The starting design is a helical minibinder of 94 residues, modelled against an OmpA-like domain-containing protein from Pasteurellaceae. Every structure and binding effect described here comes from prediction, not from experiment.

Target: MIKNLAKLTAVAATSMMLAGCFSAKSINLDAPAPAVAPAPAKPAKEYTLSGDFLFDFDKSNLSAQGKSTLNRIAQELKAAGSSKVVVTGYTDRLGSAAYNLKLSQERANTAKAYLQAQGVKAKISAVGRGKANQVKACNGVSGDALKACLKPNRRVHIKAN

Starting binder: QLSEEERMERLFEYMENYMEMMMELFRRAFENDDGDEDTELLFAEFMRFVEAYDRLDDPNEKLAIFREMKEFFEENFKRVKGYPLFLELLRRRA

The predicted pose of the binder on its target:
């Protein structure tokens, strides 16, 4: 259990992560002093993929087109020598927060597992953000038109070093 | 004064915002972390709470599980150097 096994290590790691996660420059007091720039890093890769394209409707299993797209991304990540990948799932605002967190997490996990199966050796983390960070509000729209309008919000973001 | 219905609605909004804030904290941690096993363990535990919360239909049971989750994570983060930043992020999202 986390209370007993990881308490001291979780405390130290969490402190560093929370300070780093907040990321506001005015709140760098807990961050390490700026270090000498590391050895040249590979350029970051970012991908934003439609959830409707990647997954079967309202599900977390990959479509054939989703697999094809992730195959290409896996090859690009391997060629770039990426060591760390973060997969973030997003939904539209329909439904409860907990349902959307669960759905987005399952979708992120599915994409992560597929990239690993295609030979990506990077450390891959998968996080569902549910209905956070909507990119299109679709105010004043209802019914089927609303579901269609909200499509850009249903997405997966992949960021790699 | 808020009605009981209005109070319950605001409580559920708070719980939803809290869970979303926790997910963003984990996402940032994973972006900046080079393989911290303890963060992954905390995340797995958090996802177990979210899943249990989602499966419940009764609002009072949802509130009970949420209070348990909040207490667990706030206690486990209490001794970290970044705890004041965690509280600040929590206040901003409440």
């Amino acid at each position: 259990m986390i209370k007993n096994l990881a308490k001291l290590t979780a405390v130290a790691a969490t402190s560093m992560m929370l300070a780093g996660c907040f990321s506001a420059k005015s709140i760098n007091l807990d961050a390490p002093a700026p270090a000498v720039a590391p050895a040249p890093a590979k350029p970051a890769k970012e991908y934003t993929l439609s959830g409707d394209f990647l997954f079967d409707f309202d599900k977390s299993n990959l479509s054939a087109q989703g697999k094809s797209t992730l195959n290409r991304i896996a090859q690009e990540l391997k060629a770039a020598g990426s060591s760390k990948v973060v997969v973030t799932g997003y939904t539209d605002r329909l439904g409860s927060a907990a349902y959307n967190l669960k759905l987005s997490q399952e979708r992120a996990n599915t994409a992560k597992a597929y990239l690993q199966a295609q030979g990506v050796k990077a450390k891959i983390s998968a996080v569902g953000r549910g209905k956070a960070n909507q990119v299109k509000a679709c105010n004043g729209v209802s019914g089927d038109a609303l579901k269609a309008c909200l499509k850009p919000n249903r997405r997966v973001h992949i960021k790699a070093n | 004064q808020l009605s009981e219905e209005e109070r319950m609605e605001r409580l559920f909004e708070y719980m939803e915002n809290y869970m979303e804030m926790m997910m963003e904290l984990f996402r940032r941690a994973f972006e900046n972390d080079d393989g911290d096993e303890d963060t992954e363990l905390l995340f797995a535990e958090f996802m177990r709470f979210v899943e249990a919360y989602d499966r419940l239909d009764d609002p009072n049971e949802k509130l009970a599980i949420f209070r348990e989750m909040k207490e667990f994570f706030e206690e486990n983060f209490k001794r970290v150097k970044g705890y004041p930043l965690f509280l600040e992020l929590l206040r901003r999202r409440a």

The binder's first helix lies across the target's strands, with Phe30 against target Ser125 and Val127, and Met23 against target Leu101 and Gly128. Binder Glu24 and Glu31 form salt bridges to target Arg129 and Lys159. The second helix brings Phe43, Met47, Val50, Tyr53 and Asp54 alongside the target helix that carries Ala98, Lys102 and Gln105. Each mutant is compared with the parent, meaning the best design so far.

L41I, in the second helix, ranks about the same as the parent and is not kept. The leucine only grazes target Ile2, and the isoleucine finds no lasting partner, so there seems to be little at stake in moving the branch point.

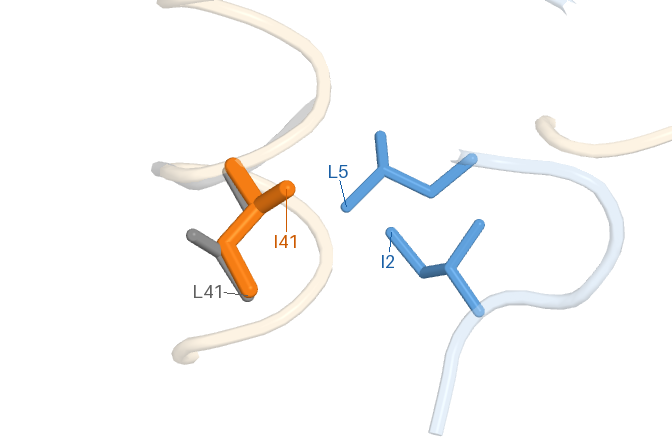
L41I near target Ile2 and Leu5, with the old side chain gray, the new one orange and target residues blue, as in all the close-ups. Only one of the repeated predictions is pictured each time, with dashes for its possible hydrogen bonds; the text goes by what most predictions agree on, which may be fewer bonds.

M23Y, in the first helix, ranks far worse. Methionine fits against target Leu101 and Gly128, whereas the tyrosine mutant cannot be placed with confidence. A rigid ring may be too bulky for a spot that a flexible chain can follow.

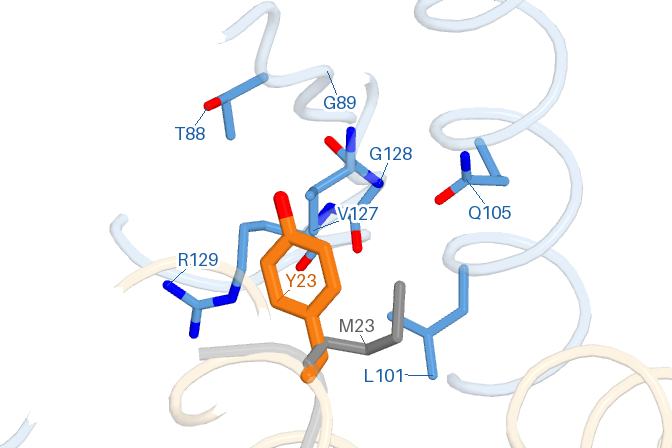
M23Y laid onto the parent's pose, near target Leu101, Gln105, Val127 and Gly128.

With D54N in the second helix, the design is predicted to bind worse. Aspartate touches target Ala98 and Tyr99, hydrogen-bonds to the Tyr99 backbone and pairs with Lys102. Asparagine bonds to the backbone of both Ala98 and Tyr99, and binder Glu16 and Glu20 gain contacts, but the salt bridge is gone. In this parent, the charge probably counts for more than those gains.

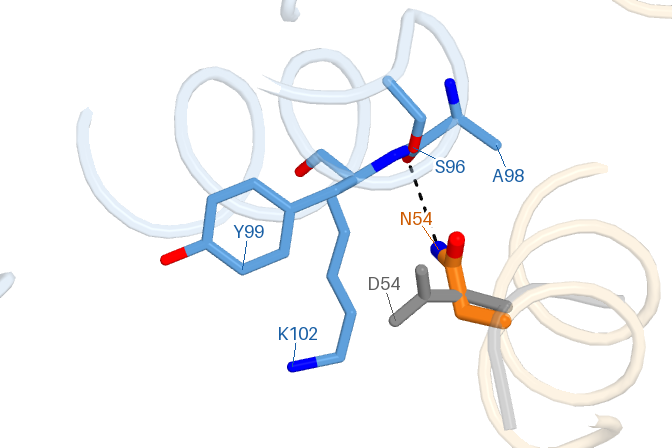
D54N beside target Ser96, Ala98, Tyr99 and Lys102.

The first-helix replacement E24Y ranks worse. Tyrosine still rests against target Arg129 but cannot reproduce glutamate's salt bridge, and as the binder moves, its Glu31 also loses target Lys159. The missing charge pairs are a plausible cause.

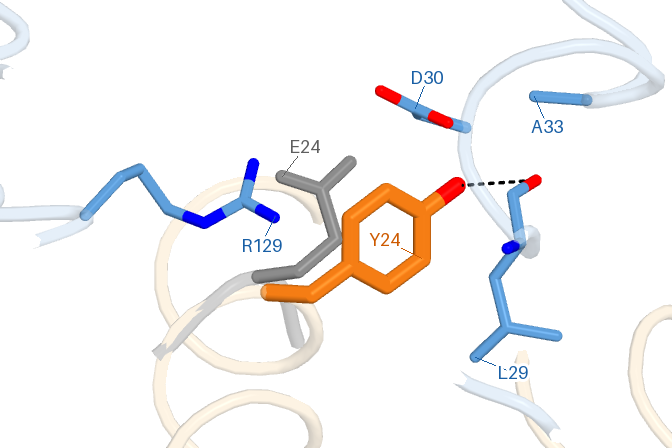
E24Y with target Arg129, Leu29, Asp30 and Ala33.

L42W and D54M together, both in the second helix, rank worse. Tryptophan gives up the leucine's contact with target Ile2. Methionine touches target Ala98 and Lys102 without aspartate's hydrogen bond or salt bridge, while binder Met23 picks up target Val127. The result resembles D54N, though either replacement could be responsible.

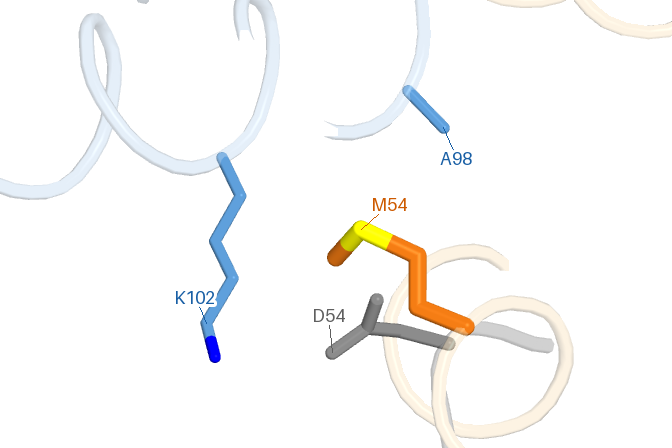
D54M next to target Ala98 and Lys102.

F30Y, in the first helix, ranks better and becomes the parent. Both rings lie against target Ser125 and Val127, and the added hydroxyl shows no hydrogen bond to the target. The binder settles somewhat differently, but the contacts do not explain the gain.

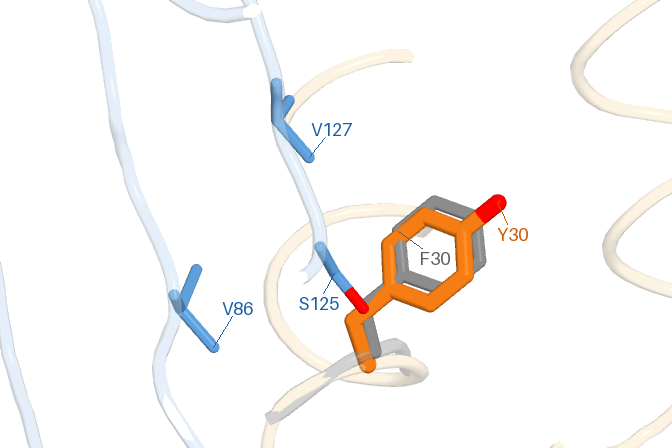
F30Y against target Val86, Ser125 and Val127.

For E20A, also in the first helix, the prediction is far worse binding. Glutamate only brushes target Ala97, Leu101 and the loop around Arg129. In the mutant, the alanine backbone bonds to Arg129 and binder Leu41 reaches target Leu5. Glutamate may offer a useful negative charge near target Arg129 and Lys131, but its light contacts hardly account for so large a loss.

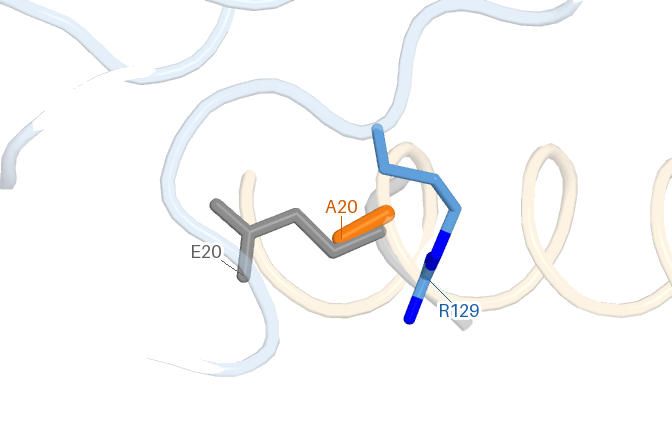
E20A near target Arg129.

M15A ranks far worse. Neither side chain at this first-helix position holds a contact with the target, and binder Met23 even gains target Val127. The methionine may support the binder's own fold, something the interface contacts cannot establish.

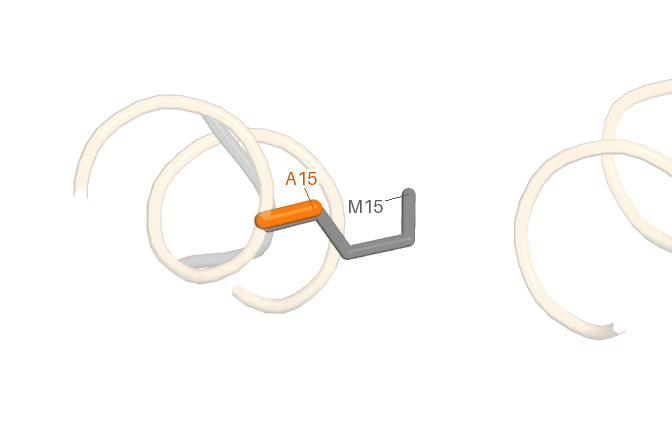
M15A, with no target residue close enough to be drawn.

The mutant carrying E31M, late in the first helix, is predicted to bind far worse. Glutamate touches target Val86 and pairs with Lys159, while its backbone bonds to Lys84. With methionine, no reliable arrangement of the complex emerges. An acid likely suits this lysine-flanked patch better than a neutral chain.

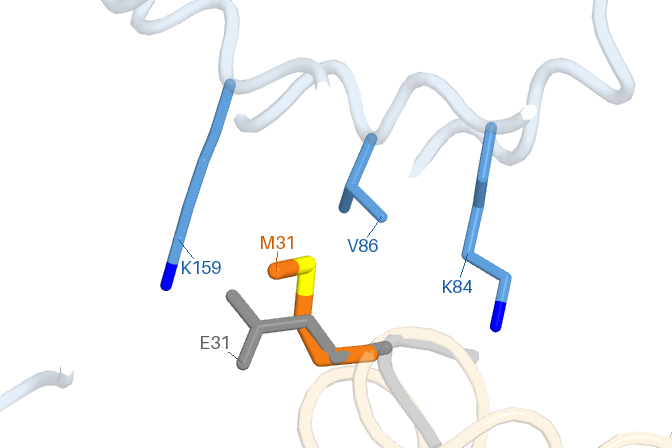
E31M laid onto the parent's pose, beside target Lys84, Val86 and Lys159.

F43N, in the second helix, ranks better and is carried forward with Tyr30. Phenylalanine leans on target Gln105 and Val127; asparagine instead hydrogen-bonds to the backbone of target Ala126. As the binder resettles, its Tyr30 gains target Val86 and its Met47 gains Leu101 and Lys102, although Asp54 loses its salt bridge. The small amide appears to satisfy an exposed strand backbone and may let neighbouring side chains fit more closely.

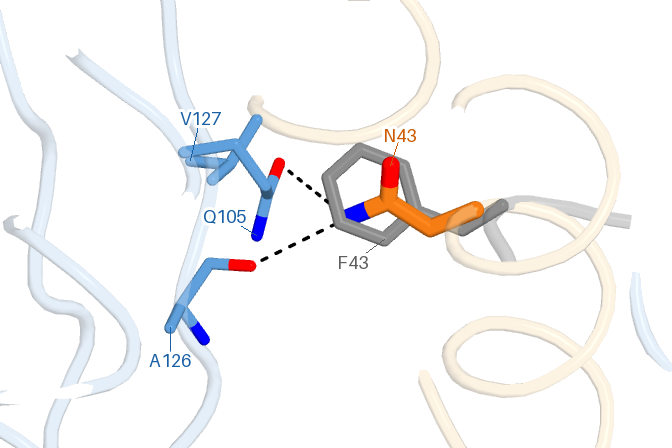
F43N beside target Gln105, Ala126 and Val127.

V50I leaves the ranking essentially unchanged, and the parent stays. Both residues meet target Ala98 and Leu101 from the second helix, so the extra carbon reaches no new partner.

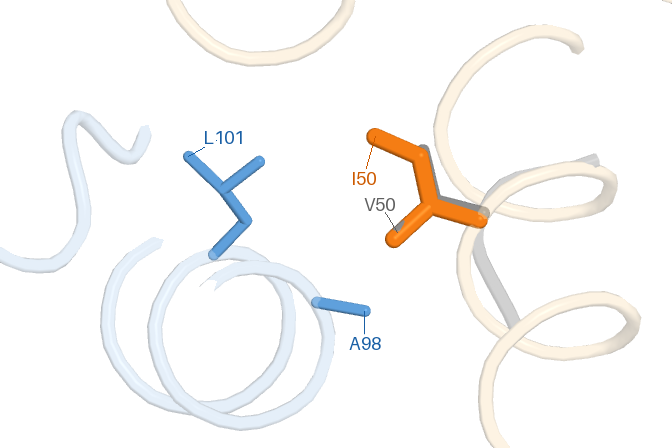
V50I against target Ala98 and Leu101.

D36N in a loop, combined with F77V in the third helix, ranks level with the parent and is dropped. Position 36 skims target Lys123 either way, and position 77 stays clear of the target. Binder Asp34 and Glu40 gain salt bridges to target Lys84 and Lys123, a reminder that extra charge pairs need not improve a design.

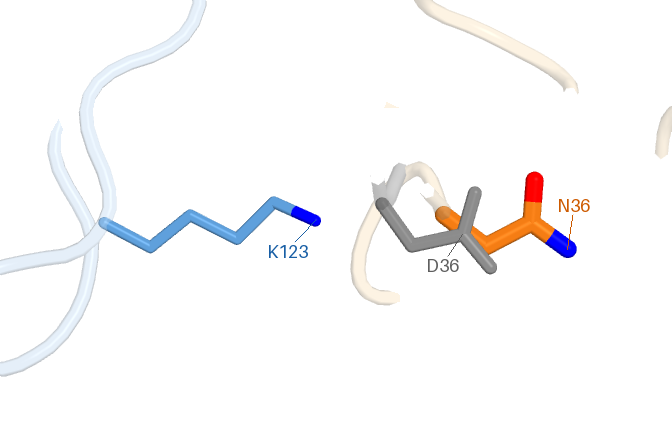
D36N near target Lys123.

Pairing Y30F with D54V gives about the same predicted binding, so neither is retained. Phenylalanine keeps the tyrosine's contacts with target Val86, Ser125 and Val127. Valine trades aspartate's hydrogen bonds to target Ser96 and Tyr99 for nonpolar contact along Ala98, Tyr99 and Lys102, while binder Met47 and Val50 lose target Leu101. The two effects could cancel. Alternatively, the hydroxyl may matter little in this parent, as may an aspartate that has already lost its salt bridge.

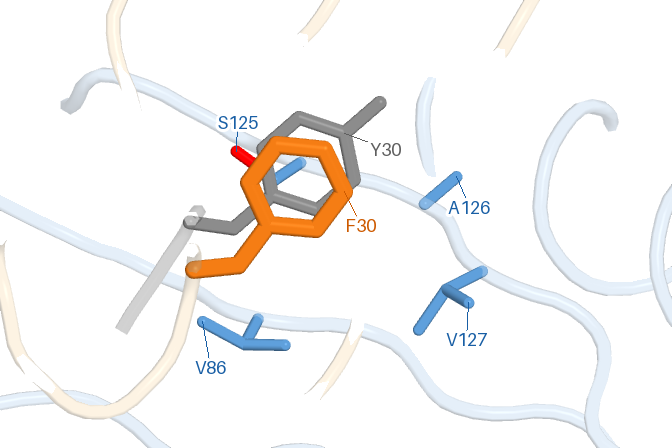
Y30F over target Val86, Ser125, Ala126 and Val127.

L42Y ranks much like the parent, which is kept. The leucine has no persistent partner in this pose, while tyrosine reaches from the second helix to target Phe22. That aromatic contact, outside the main site, brings no evident benefit.

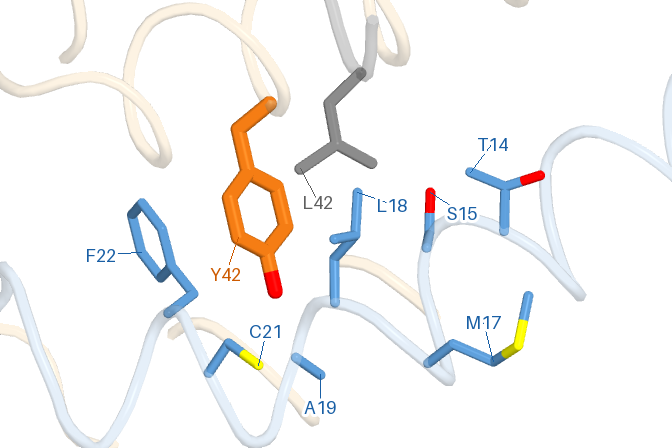
L42Y near target Met17, Leu18, Cys21 and Phe22.

With N76Y, in the third helix, the ranking holds steady and the parent stands. Neither the amide nor the larger ring engages the target consistently, which fits a position with little role at the interface.

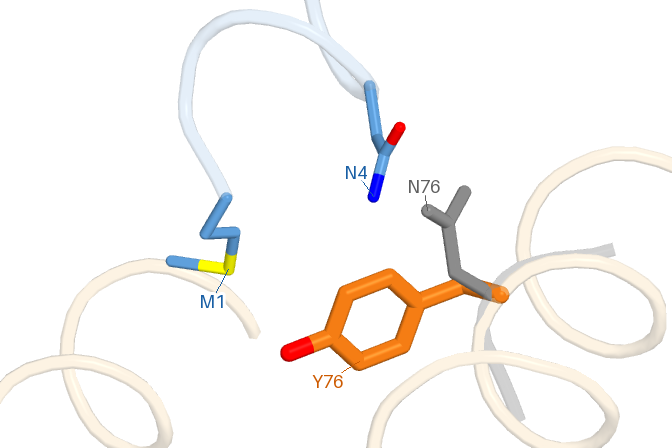
N76Y with target Met1 and Asn4.

F26A and A29K, both in the first helix, together rank far worse. Position 26 makes only glancing contact with target Val127 before and after, and position 29 has no regular partner. Yet binder Glu31 loses its bridge to target Lys159, and binder Asn43 its bond to target Ala126. Removing the ring may loosen the helices that present those residues, or the new lysine may disturb their placement; this mutant cannot separate the two.

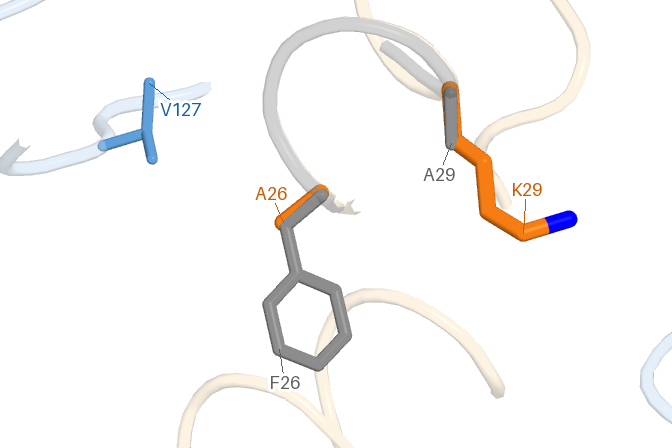
F26A and A29K, with target Val127.

R27H in the first helix, together with G82F in a loop, ranks better and gives the new parent, which adopts a different pose. Arginine touches target Val127 and Arg129, putting two positive charges close together. Histidine, probably neutral, hydrogen-bonds to target Thr88 and Arg129 and nestles against both, as well as Val127. Position 82 stays off the target in either form. Exchanging repulsion for hydrogen bonds is an attractive explanation, but Phe82 could contribute through the binder's fold.

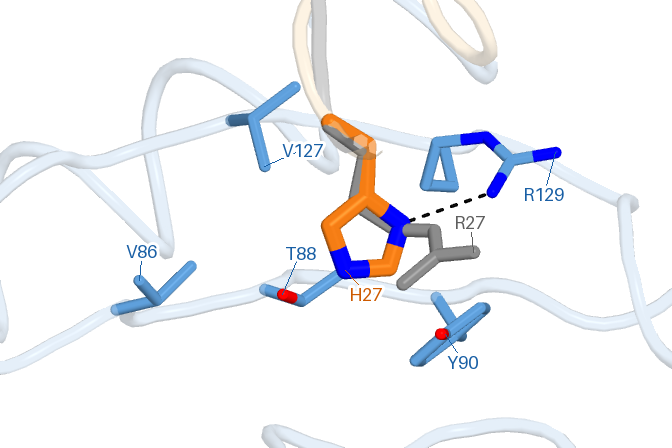
R27H among target Val86, Thr88, Tyr90, Val127 and Arg129.

The second-helix pair V50I and D54G ranks about the same and is not adopted. Isoleucine adds target Leu101 to the valine's contact with Ala98, while glycine all but gives up the aspartate's contact with Ala98. Binder Glu31 gains target Val86, and binder Glu20 loses target Leu101. With no salt bridge at position 54 in this parent, there may be little for glycine to forfeit.

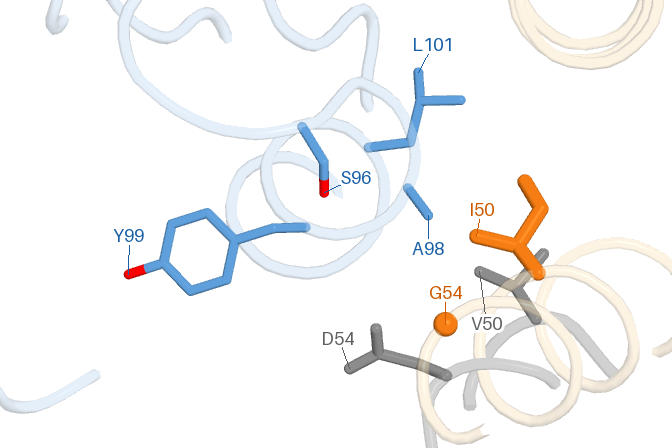
V50I and D54G near target Ser96, Ala98, Tyr99 and Leu101.

The best design overall carries R27H, F30Y, F43N and G82F. It ranks far better than the starting design, and its interface is predicted with confidence.

Final binder: QLSEEERMERLFEYMENYMEMMMELFHRAYENDDGDEDTELLNAEFMRFVEAYDRLDDPNEKLAIFREMKEFFEENFKRVKFYPLFLELLRRRA

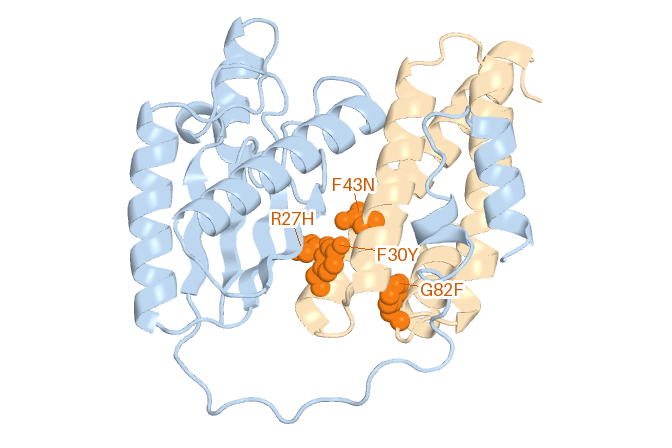
The whole final complex, with the target pale blue, the binder pale orange and the side chains that differ from the start as orange spheres.

On the target's strands, the predictions favor an aromatic ring at binder position 30, covering Val86, Ser125 and Val127, with tyrosine preferred in the only direct comparison. They favor a small amide at binder position 43, where it can bond to the target's Ala126 backbone. Histidine at binder position 27 suits target Thr88 and Arg129, though it was tested only alongside Phe82.

Along the target helix, the favored design keeps flexible Met23 against target Leu101 and Met47 against target Lys102 and Gln105, with valine or isoleucine at position 50 beside target Ala98. Aspartate at binder position 54 seems valuable while it pairs with target Lys102 and replaceable otherwise. The predictions also favor keeping binder Glu20, Glu24 and Glu31 near the target's basic residues, although none forms a salt bridge in the final model.

They argue against tyrosine at binder position 23, against stripping those glutamates of their charge, and tentatively against a positive charge facing target Arg129. Trimming side chains that make little or no target contact also calls for caution, as binder Met15 and possibly Phe26 show, while new rings at peripheral positions 42 and 76 bring no predicted gain.